# Shaping a minibinder against riboflavin kinase

The target is riboflavin kinase from Candidatus Uhrbacteria, possibly a single domain of it.

Target sequence: MKISGIVQKGQQRARDFGYPTANIHLDSYNKEPGTYAAHATVFGSTYPAAAYISKRHGAWMCEVHLFDVEMNLYGAEMTVDLLSHVSPIDPFESRQQMQKKIHKDMRDVRFFHNP

Starting binder: SEEEVEELYKKAKSEAKSPEEAVELFEELEKYVEENYGDSEFARIMLQLIKLTAGYLEYKLEKLAQ

The predicted pose of the binder on its target:
Amino acid sequence: MKISGIVQKGQQRARDFGYPTANIHLDSYNKEPGTYAAHATVFGSTYPAAAYISKRHGAWMCEVHLFDVEMNLYGAEMTVDLLSHVSPIDPFESRQQMQKKIHKDMRDVRFFHNP
Amino acid sequence: SEEEVEELYKKAKSEAKSPEEAVELFEELEKYVEENYGDSEFARIMLQLIKLTAGYLEYKLEKLAQ
């Protein structure tokens, strides 16, 4: 499934594992929320990525992390191709539990891209 | 304090009378963290925690409404 949007300017969500994330608003979404292995295309190049899809206040959002890339993506047009659903959305008891799950999900996505 | 924010998060998650109330409490806590801790590492991590948990609750409420 492919989604597209403009990376939001002036706002950057907290980075998991020290990597930047790009946020894209979705007009609609009808599949499972959560973490996906994905390909992100921006500036004419395609990168292995992790995409987190969630809904807040009735609006769908996609947060994209490009693996091993340091690049300012704010304002860029990005296309995200969702390849595999890796993990569902979950609640957390603590910041530590959240970080542990995010680390595991990112590891599983990396493995998807480079088994 | 940062400790008070963590305790408010835990109270909102555990003591809310309904999932709807929990989401409302999380929205208030998000605003508080943004206003008082801004760009700090604490704010980034705490807001992510709240967002993910609130997102889970909102999704579950929508599934129940279907």
């Amino acid at each position: 499934m492919k989604i597209s949007g403009i990376v939001q300017k002036g706002q950057q969500r907290a980075r998991d594992f020290g990597y930047p994330t790009a946020n894209i608003h979705l007009d609609s979404y009808n599949k499972e929320p959560g973490t996906y292995a994905a390909h992100a295309t921006v500036f004419g190049s395609t990168y292995p990525a992790a995409a987190y899809i969630s809904k807040r206040h009735g609006a769908w959002m996609c947060e994209v992390h490009l693996f091993d890339v340091e690049m300012n993506l704010y304002g860029a047009e990005m296309t995200v191709d969702l390849l595999s659903h890796v993990s569902p959305i979950d609640p957390f008891e603590s910041r530590q539990q959240m970080q542990k799950k995010i680390h595991k999900d990112m590891r599983d996505v990396r493995f998807f891209h480079n088994p | 304090s940062e400790e008070e924010v963590e305790e408010l998060y835990k109270k909102a998650k555990s003591e809310a009378k309904s999932p709807e109330e929990a989401v409302e409490l999380f929205e208030e806590l998000e605003k508080y963290v943004e206003e008082n801790y801004g760009d700090s590492e604490f704010a980034r991590i705490m807001l992510q925690l709240i967002k993910l948990t609130a997102g889970y609750l909102e999704y579950k409420l929508e599934k129940l409404a279907q």

All structures and binding effects here are computed predictions, not experimental measurements.

## Helices 1 and 3 beside the target's loops

The first mutant is K13A, in helix 1 of the binder, where the lysine forms a salt bridge with target E93. Following this substitution, the target is predicted to be bound better than by the starting design. A13 makes no lasting contact, binder T53 lets go of target P91 and F92, and binder A54 leaves target R56. These losses don't explain the gain, but the salt bridge appears dispensable. K13A is carried forward.

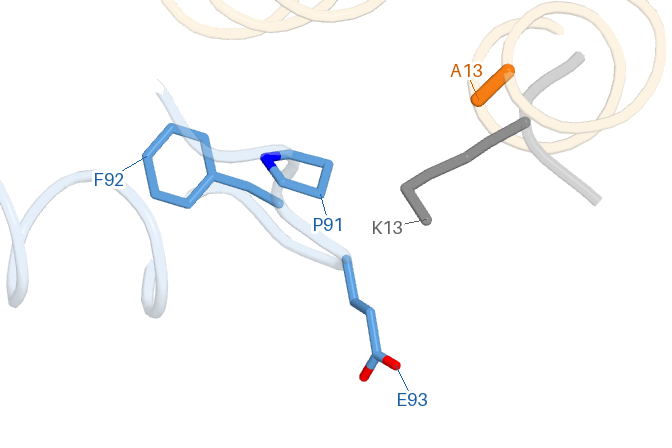
K13A near target P91, F92 and E93, with the old side chain in gray, the new one in orange and target residues in blue. Throughout, dashed lines are the polar contacts of just the one model drawn; the discussion ignores those that don't recur across predictions.

Y56V and Y59M replace two tyrosines in helix 3. Binder Y56 lies against target I89, D90 and P91, and Y59 against target P33, W60 and I89. With this pair, the modelled binder holds the target far less firmly. No reliable bound arrangement emerges. Broad rings probably cover these largely nonpolar patches better than smaller or more flexible side chains, though either substitution could be responsible.

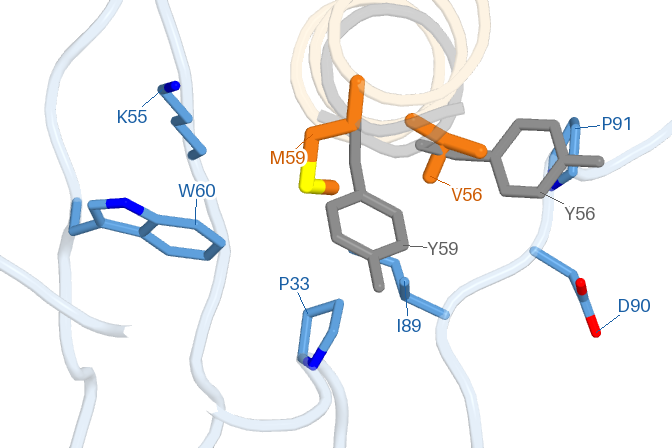
Y56V and Y59M with target P33, K55, W60, I89, D90 and P91.

## The middle of helix 3

Next come I45W and K51F. Binder I45 touches target R95, while K51 rests on target R56 and forms salt bridges with D16 and E63. The pair likely disfavors complex formation. W45 spreads over target F17, R95, M98 and Q99, and F51 meets target R13, R56 and E63. Burying a ring beside charged groups may be costly, but the tryptophan could also be at fault.

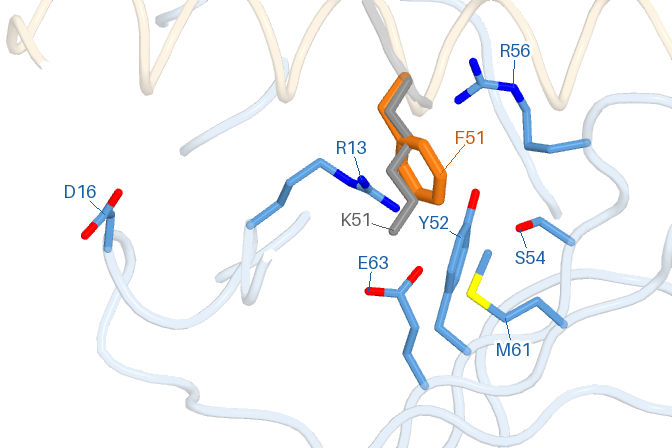
K51F among target R13, D16, Y52, R56 and E63.

R44E reverses the charge of a binder residue with no stable target contact. In the predictions, this mutant about matches the best design so far. The glutamate finds no partner either, suggesting that charge matters little here, and R44 stays.

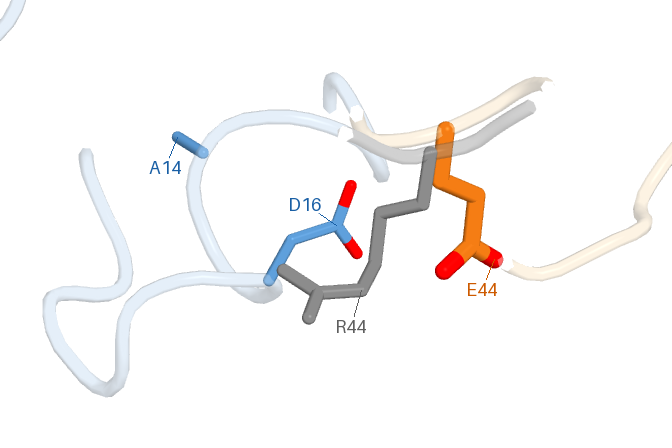
R44E near target A14 and D16.

K51A removes the lysine that pairs with target D16 and E63, while L52R replaces a leucine nestled against target Y52, F92 and M98. With both, the binder is expected to bind more tightly. A51 only grazes target R56, but binder R52 keeps the leucine's partners and reaches target I102. Elsewhere, binder A54 regains target R56 and Y59 loses target I89. Arginine's long carbon stem may stand in for leucine while extending farther, although neither substitution is tested alone. Both are kept.

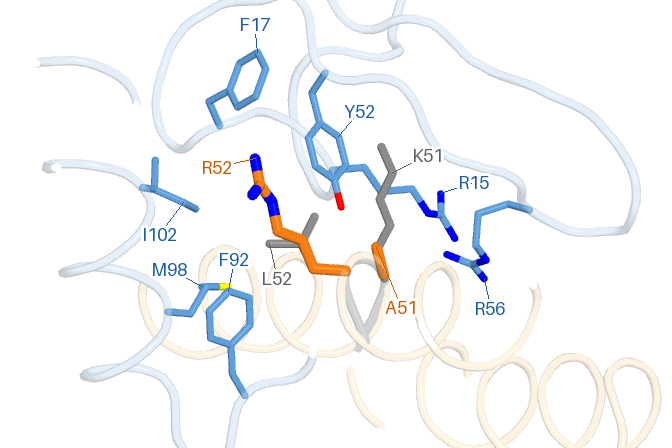
K51A and L52R with target F17, Y52, R56, F92, M98 and I102.

L49F changes a binder leucine seated among target F92, S94, R95 and M98, and Y56M changes the tyrosine covering target I89, D90 and P91. If both are introduced, predicted binding weakens sharply. The binder has no dependable docked position. The new ring may crowd the leucine's site, or methionine may cover the loop poorly, which would fit the earlier mutant containing Y56V.

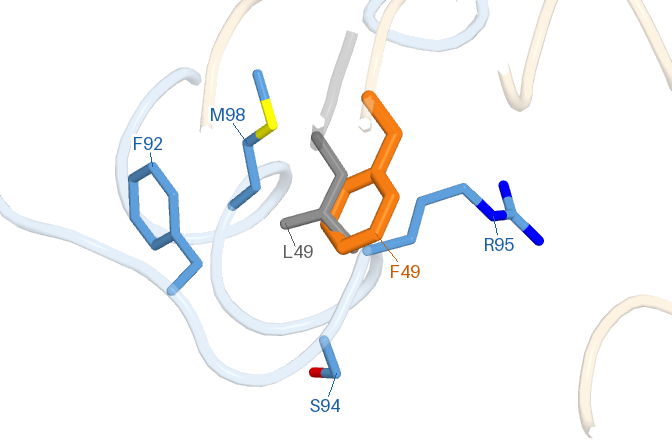
L49F with target F92, S94, R95 and M98.

D39Q alters a binder loop residue with no lasting target contact, and M46L replaces a methionine lying against target R95. Following these substitutions, the target is predicted to be bound far worse than by the best design so far. Neither new residue holds on to the target. R95 also loses binder E6, F42 and L49, gaining a salt bridge with E2 instead. Branched leucine may disturb the cluster around R95, though D39Q could contribute.

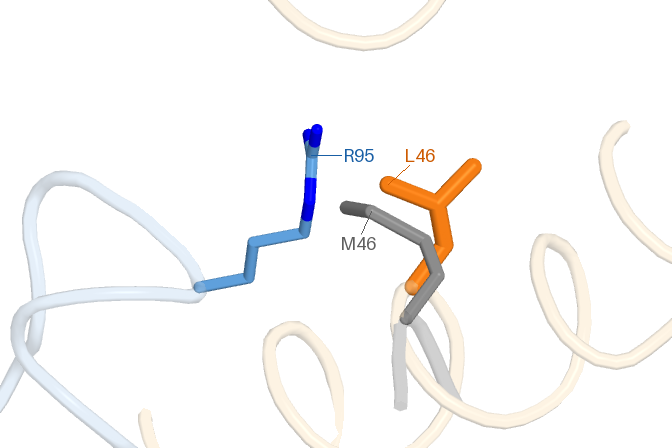
M46L beside target R95.

## Helices 2 and 3 around target R56 and H57

A54L enlarges a binder alanine that touches target R56. With it, the binder holds the target less firmly in the model. L54 still meets R56, and binder Y9 and E58 pick up target E93 and K55, but binder V23 and E27 lose target H57. The extra bulk may nudge helix 2 out of position.

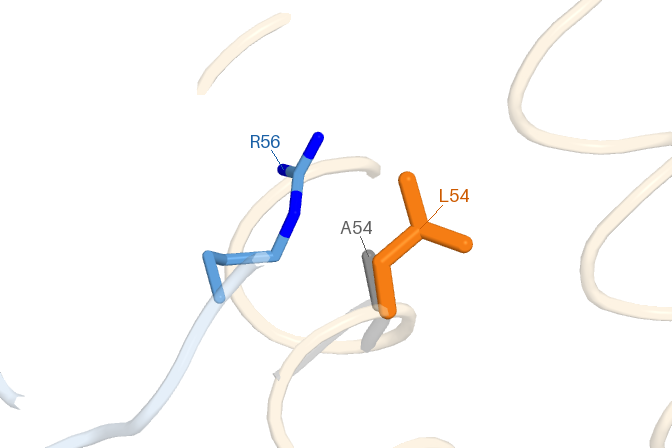
A54L beside target R56.

E30W replaces a helix 2 glutamate that forms a salt bridge with target R56, and A51K restores lysine where alanine only brushes that arginine. Together they likely favor complex formation. W30 settles against target A14, while K51 lies along target R56 and pairs with E63. Binder R52 gains a salt bridge with target D16, binder E58 moves from target R56 to K55, and A54 loses R56. New nonpolar contact and better charge pairing plausibly both help, and the two substitutions are carried forward.

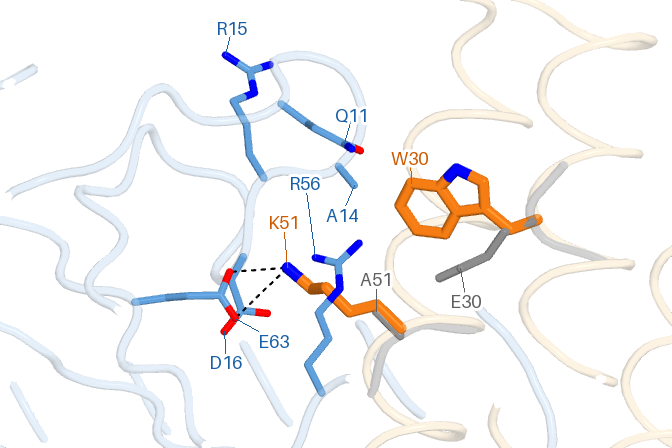
E30W and A51K with target A14, R15, D16, R56 and E63.

## Around target D16, R95 and M98

The next mutant combines E41Y and R52F. Binder E41 has no steady partner, whereas R52 pairs with target D16 and touches Y52, F92, M98 and I102, close to the like-charged K101. Its predicted binding falls far short of the best design so far. Y41 skims target D16 and Q99. F52 keeps the nonpolar contacts but cannot form the salt bridge, and binder Q48 loses its hydrogen bond to the target R15 backbone. Those polar losses may be the cause, though this pair cannot settle it.

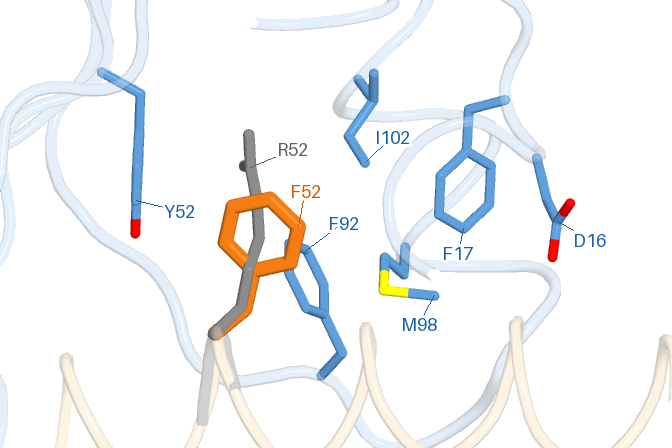
R52F with target D16, F17, Y52, F92, M98 and I102.

E27D shortens a binder glutamate that touches and hydrogen-bonds to target H57, and F42N replaces a ring resting on target R95. With these, the binder is expected to bind less tightly. D27 preserves the H57 contacts, while N42 hydrogen-bonds to R95, which also pairs with binder E2. Binder Q48 loses its bond to target R15. The new polar links may be a poor trade for the ring's surface, but F42N is not isolated.

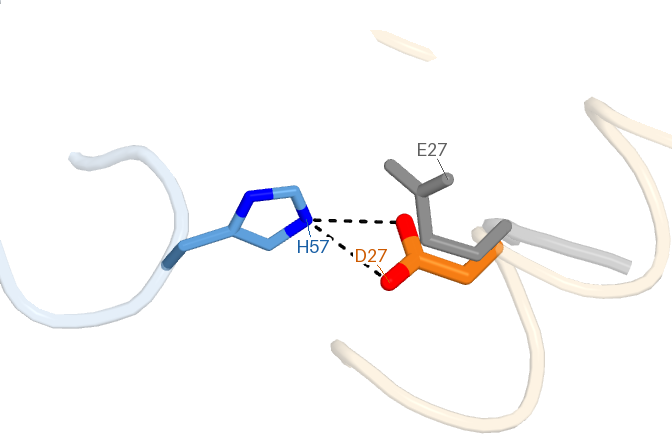
E27D beside target H57.

E34Y changes a helix 2 residue that just reaches target R13, and L49W changes the leucine among target F92, S94, R95 and M98. If both go into the binder, computed binding becomes much weaker. No convincing complex forms. As in the L49F mutant, crowding at position 49 is plausible, although the accompanying substitution may matter too.

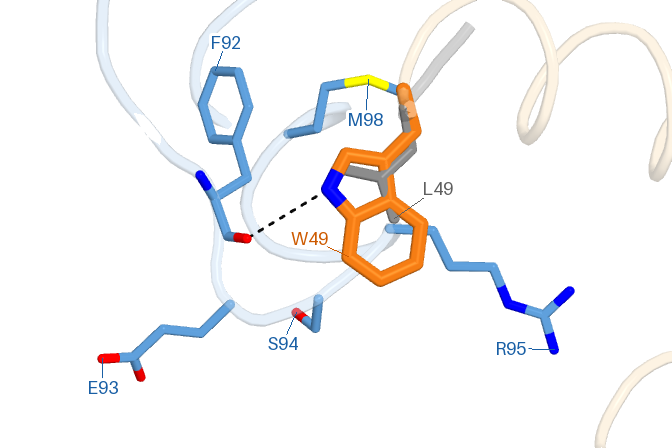
L49W with target F92, E93, S94, R95 and M98.

R52F now comes alone, replacing the arginine that links target D16 with the patch of Y52, F92, M98 and I102. Following this substitution, the target is predicted to be bound far worse than by the best design so far. The ring keeps the patch, but the D16 salt bridge goes. Binder Q48 shifts from the target R15 backbone to F17, and I45 loses target Q99. R52F therefore suffices for a large drop without E41Y, suggesting that arginine's shape and charged tip are worth its closeness to target K101.

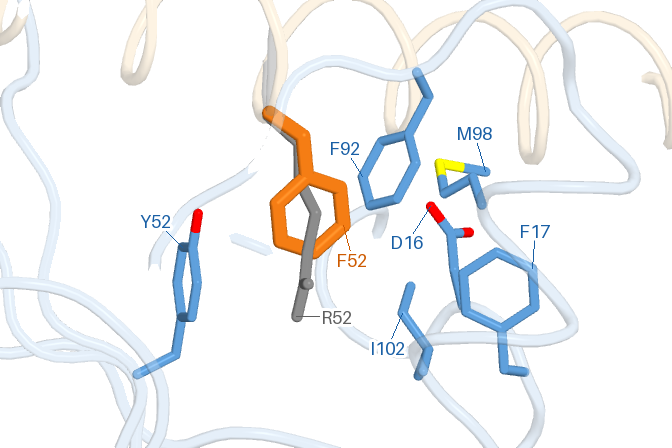
R52F on its own, with target D16, F17, Y52, F92, M98 and I102.

## Along helix 3 and the loop before it

L47F enlarges a binder leucine that grazes target R13 and A14. Its companion, E58I, replaces a glutamate that touches target K55 and H57 and hydrogen-bonds to the backbone of H57 and G58. With both, the modelled grip on the target loosens. F47 lies against R13 and I58 retains only K55, while binder R52 and Q48 lose their polar links to target D16 and R15. Isoleucine's side chain cannot hydrogen-bond, which may explain part of the decline.

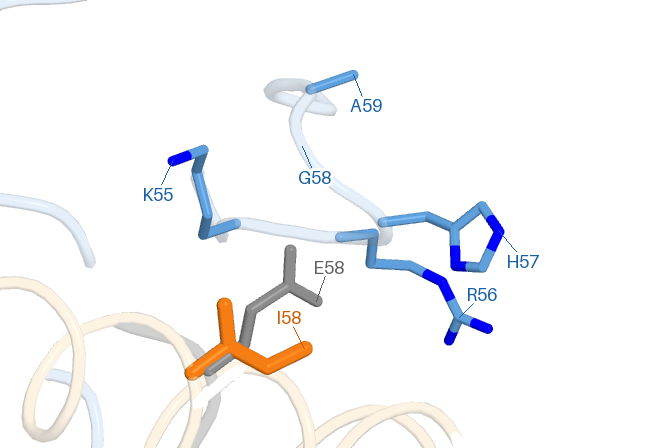
E58I with target K55, R56, H57 and G58.

A54L returns in a design where the alanine no longer has a steady target contact. The substitution likely disfavors complex formation. L54 hardly reaches target R56. Binder Y9 and E27 gain contacts, but V23 again loses target H57, and F42 and I45 lose target R95 and Q99. Both tests suggest that bulk here shifts the binder's seating.

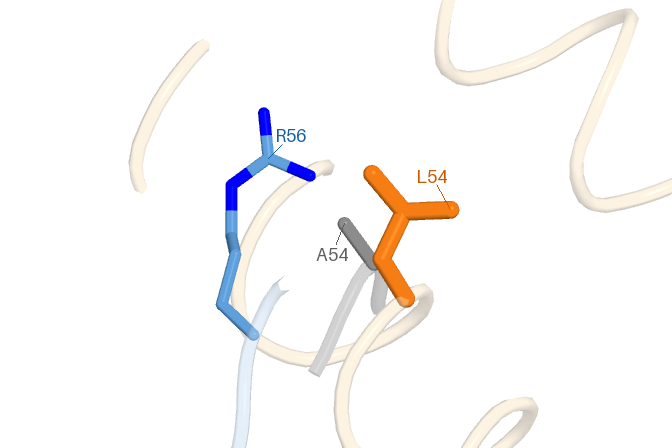
A54L in the updated binder, near target R56.

D39E lengthens a binder loop residue that brushes target R13, and L49Y replaces the leucine contacting target F92, S94, R95 and M98. This mutant is predicted to underperform the best design so far. E39 has no stable contact. Y49 keeps the leucine's partners and adds a hydrogen bond to the S94 backbone, but binder Y9 and Q48 lose their bonds to target F92 and R15. A ring can thus fit here, perhaps at its neighbors' expense.

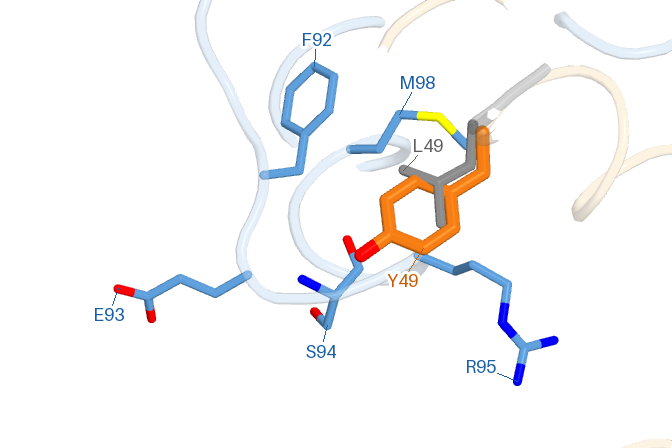
L49Y with target F92, E93, S94, R95 and M98.

S40D adds a negative charge at a binder loop position with no steady contact, and K51E reverses the lysine that rests on target R56 and pairs with E63. With these, the binder is expected to bind far less tightly. D40 finds no partner. E51 touches target A14 and forms a salt bridge with R56, but sits close to the negative E63. Repulsion could explain why this mutant suffers when the one containing neutral alanine does not, though S40D may share the blame.

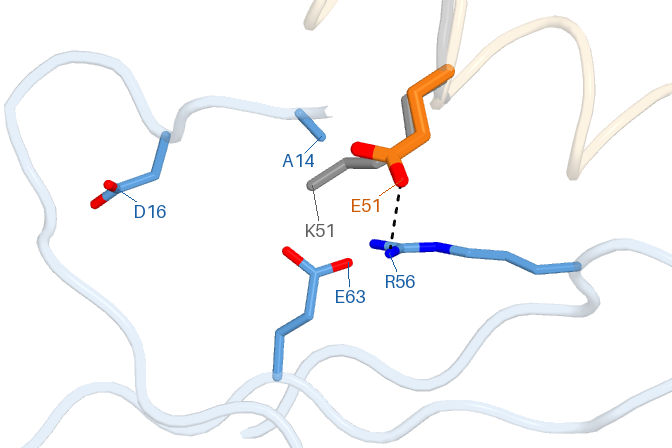
K51E with target A14, D16, R56 and E63.

E6A removes the binder's helix 1 salt bridge to target R95, and L47P replaces the leucine lightly touching target R13 and A14. If both are introduced, predicted binding weakens greatly. The model cannot place the binder with any certainty. Proline lacks the backbone NH that a helix needs and may distort helix 3, with the lost salt bridge possibly adding to the damage.

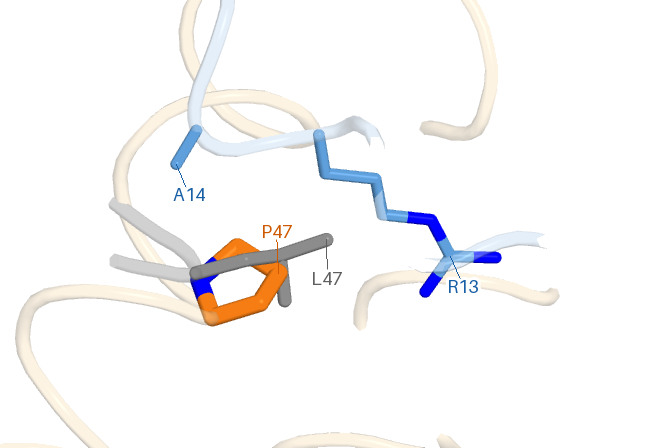
L47P near target R13 and A14.

## What the target wants

The best design overall carries K13A, E30W and L52R, with lysine restored at position 51. It is predicted to bind far better than the start, with a confidently modelled interface.

Final binder: SEEEVEELYKKAASEAKSPEEAVELFEELWKYVEENYGDSEFARIMLQLIKRTAGYLEYKLEKLAQ

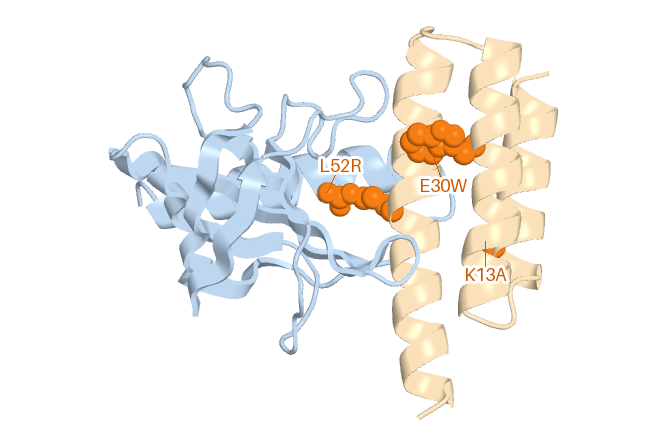
The whole final complex, with the target in pale blue, the binder in pale orange and side chains that differ from the start as orange spheres.

The predictions favor an interface carried by helix 3. Binder F42, I45 and M46 supply nonpolar surface around target R95, supported by a salt bridge from E6. Leucine suits position 49, against target F92 and M98, and tyrosines at 56 and 59 cover target P91 and W60. Position 52 has the clearest preference: arginine, which spans a nonpolar patch and reaches target D16.

The favored polar links join binder K51 to target E63, Q48 to the target R15 backbone, and E58 to the backbone of target H57 and G58. From helix 2, V23 and E27 meet target H57, and W30 covers target A14. Alanine serves well at binder position 13.

The predictions argue most directly against phenylalanine at binder position 52 and leucine at 54. On evidence from paired substitutions, they also discourage rings at 49, an acid at 51, proline within helix 3, and replacing F42, M46, Y56, E58 or Y59.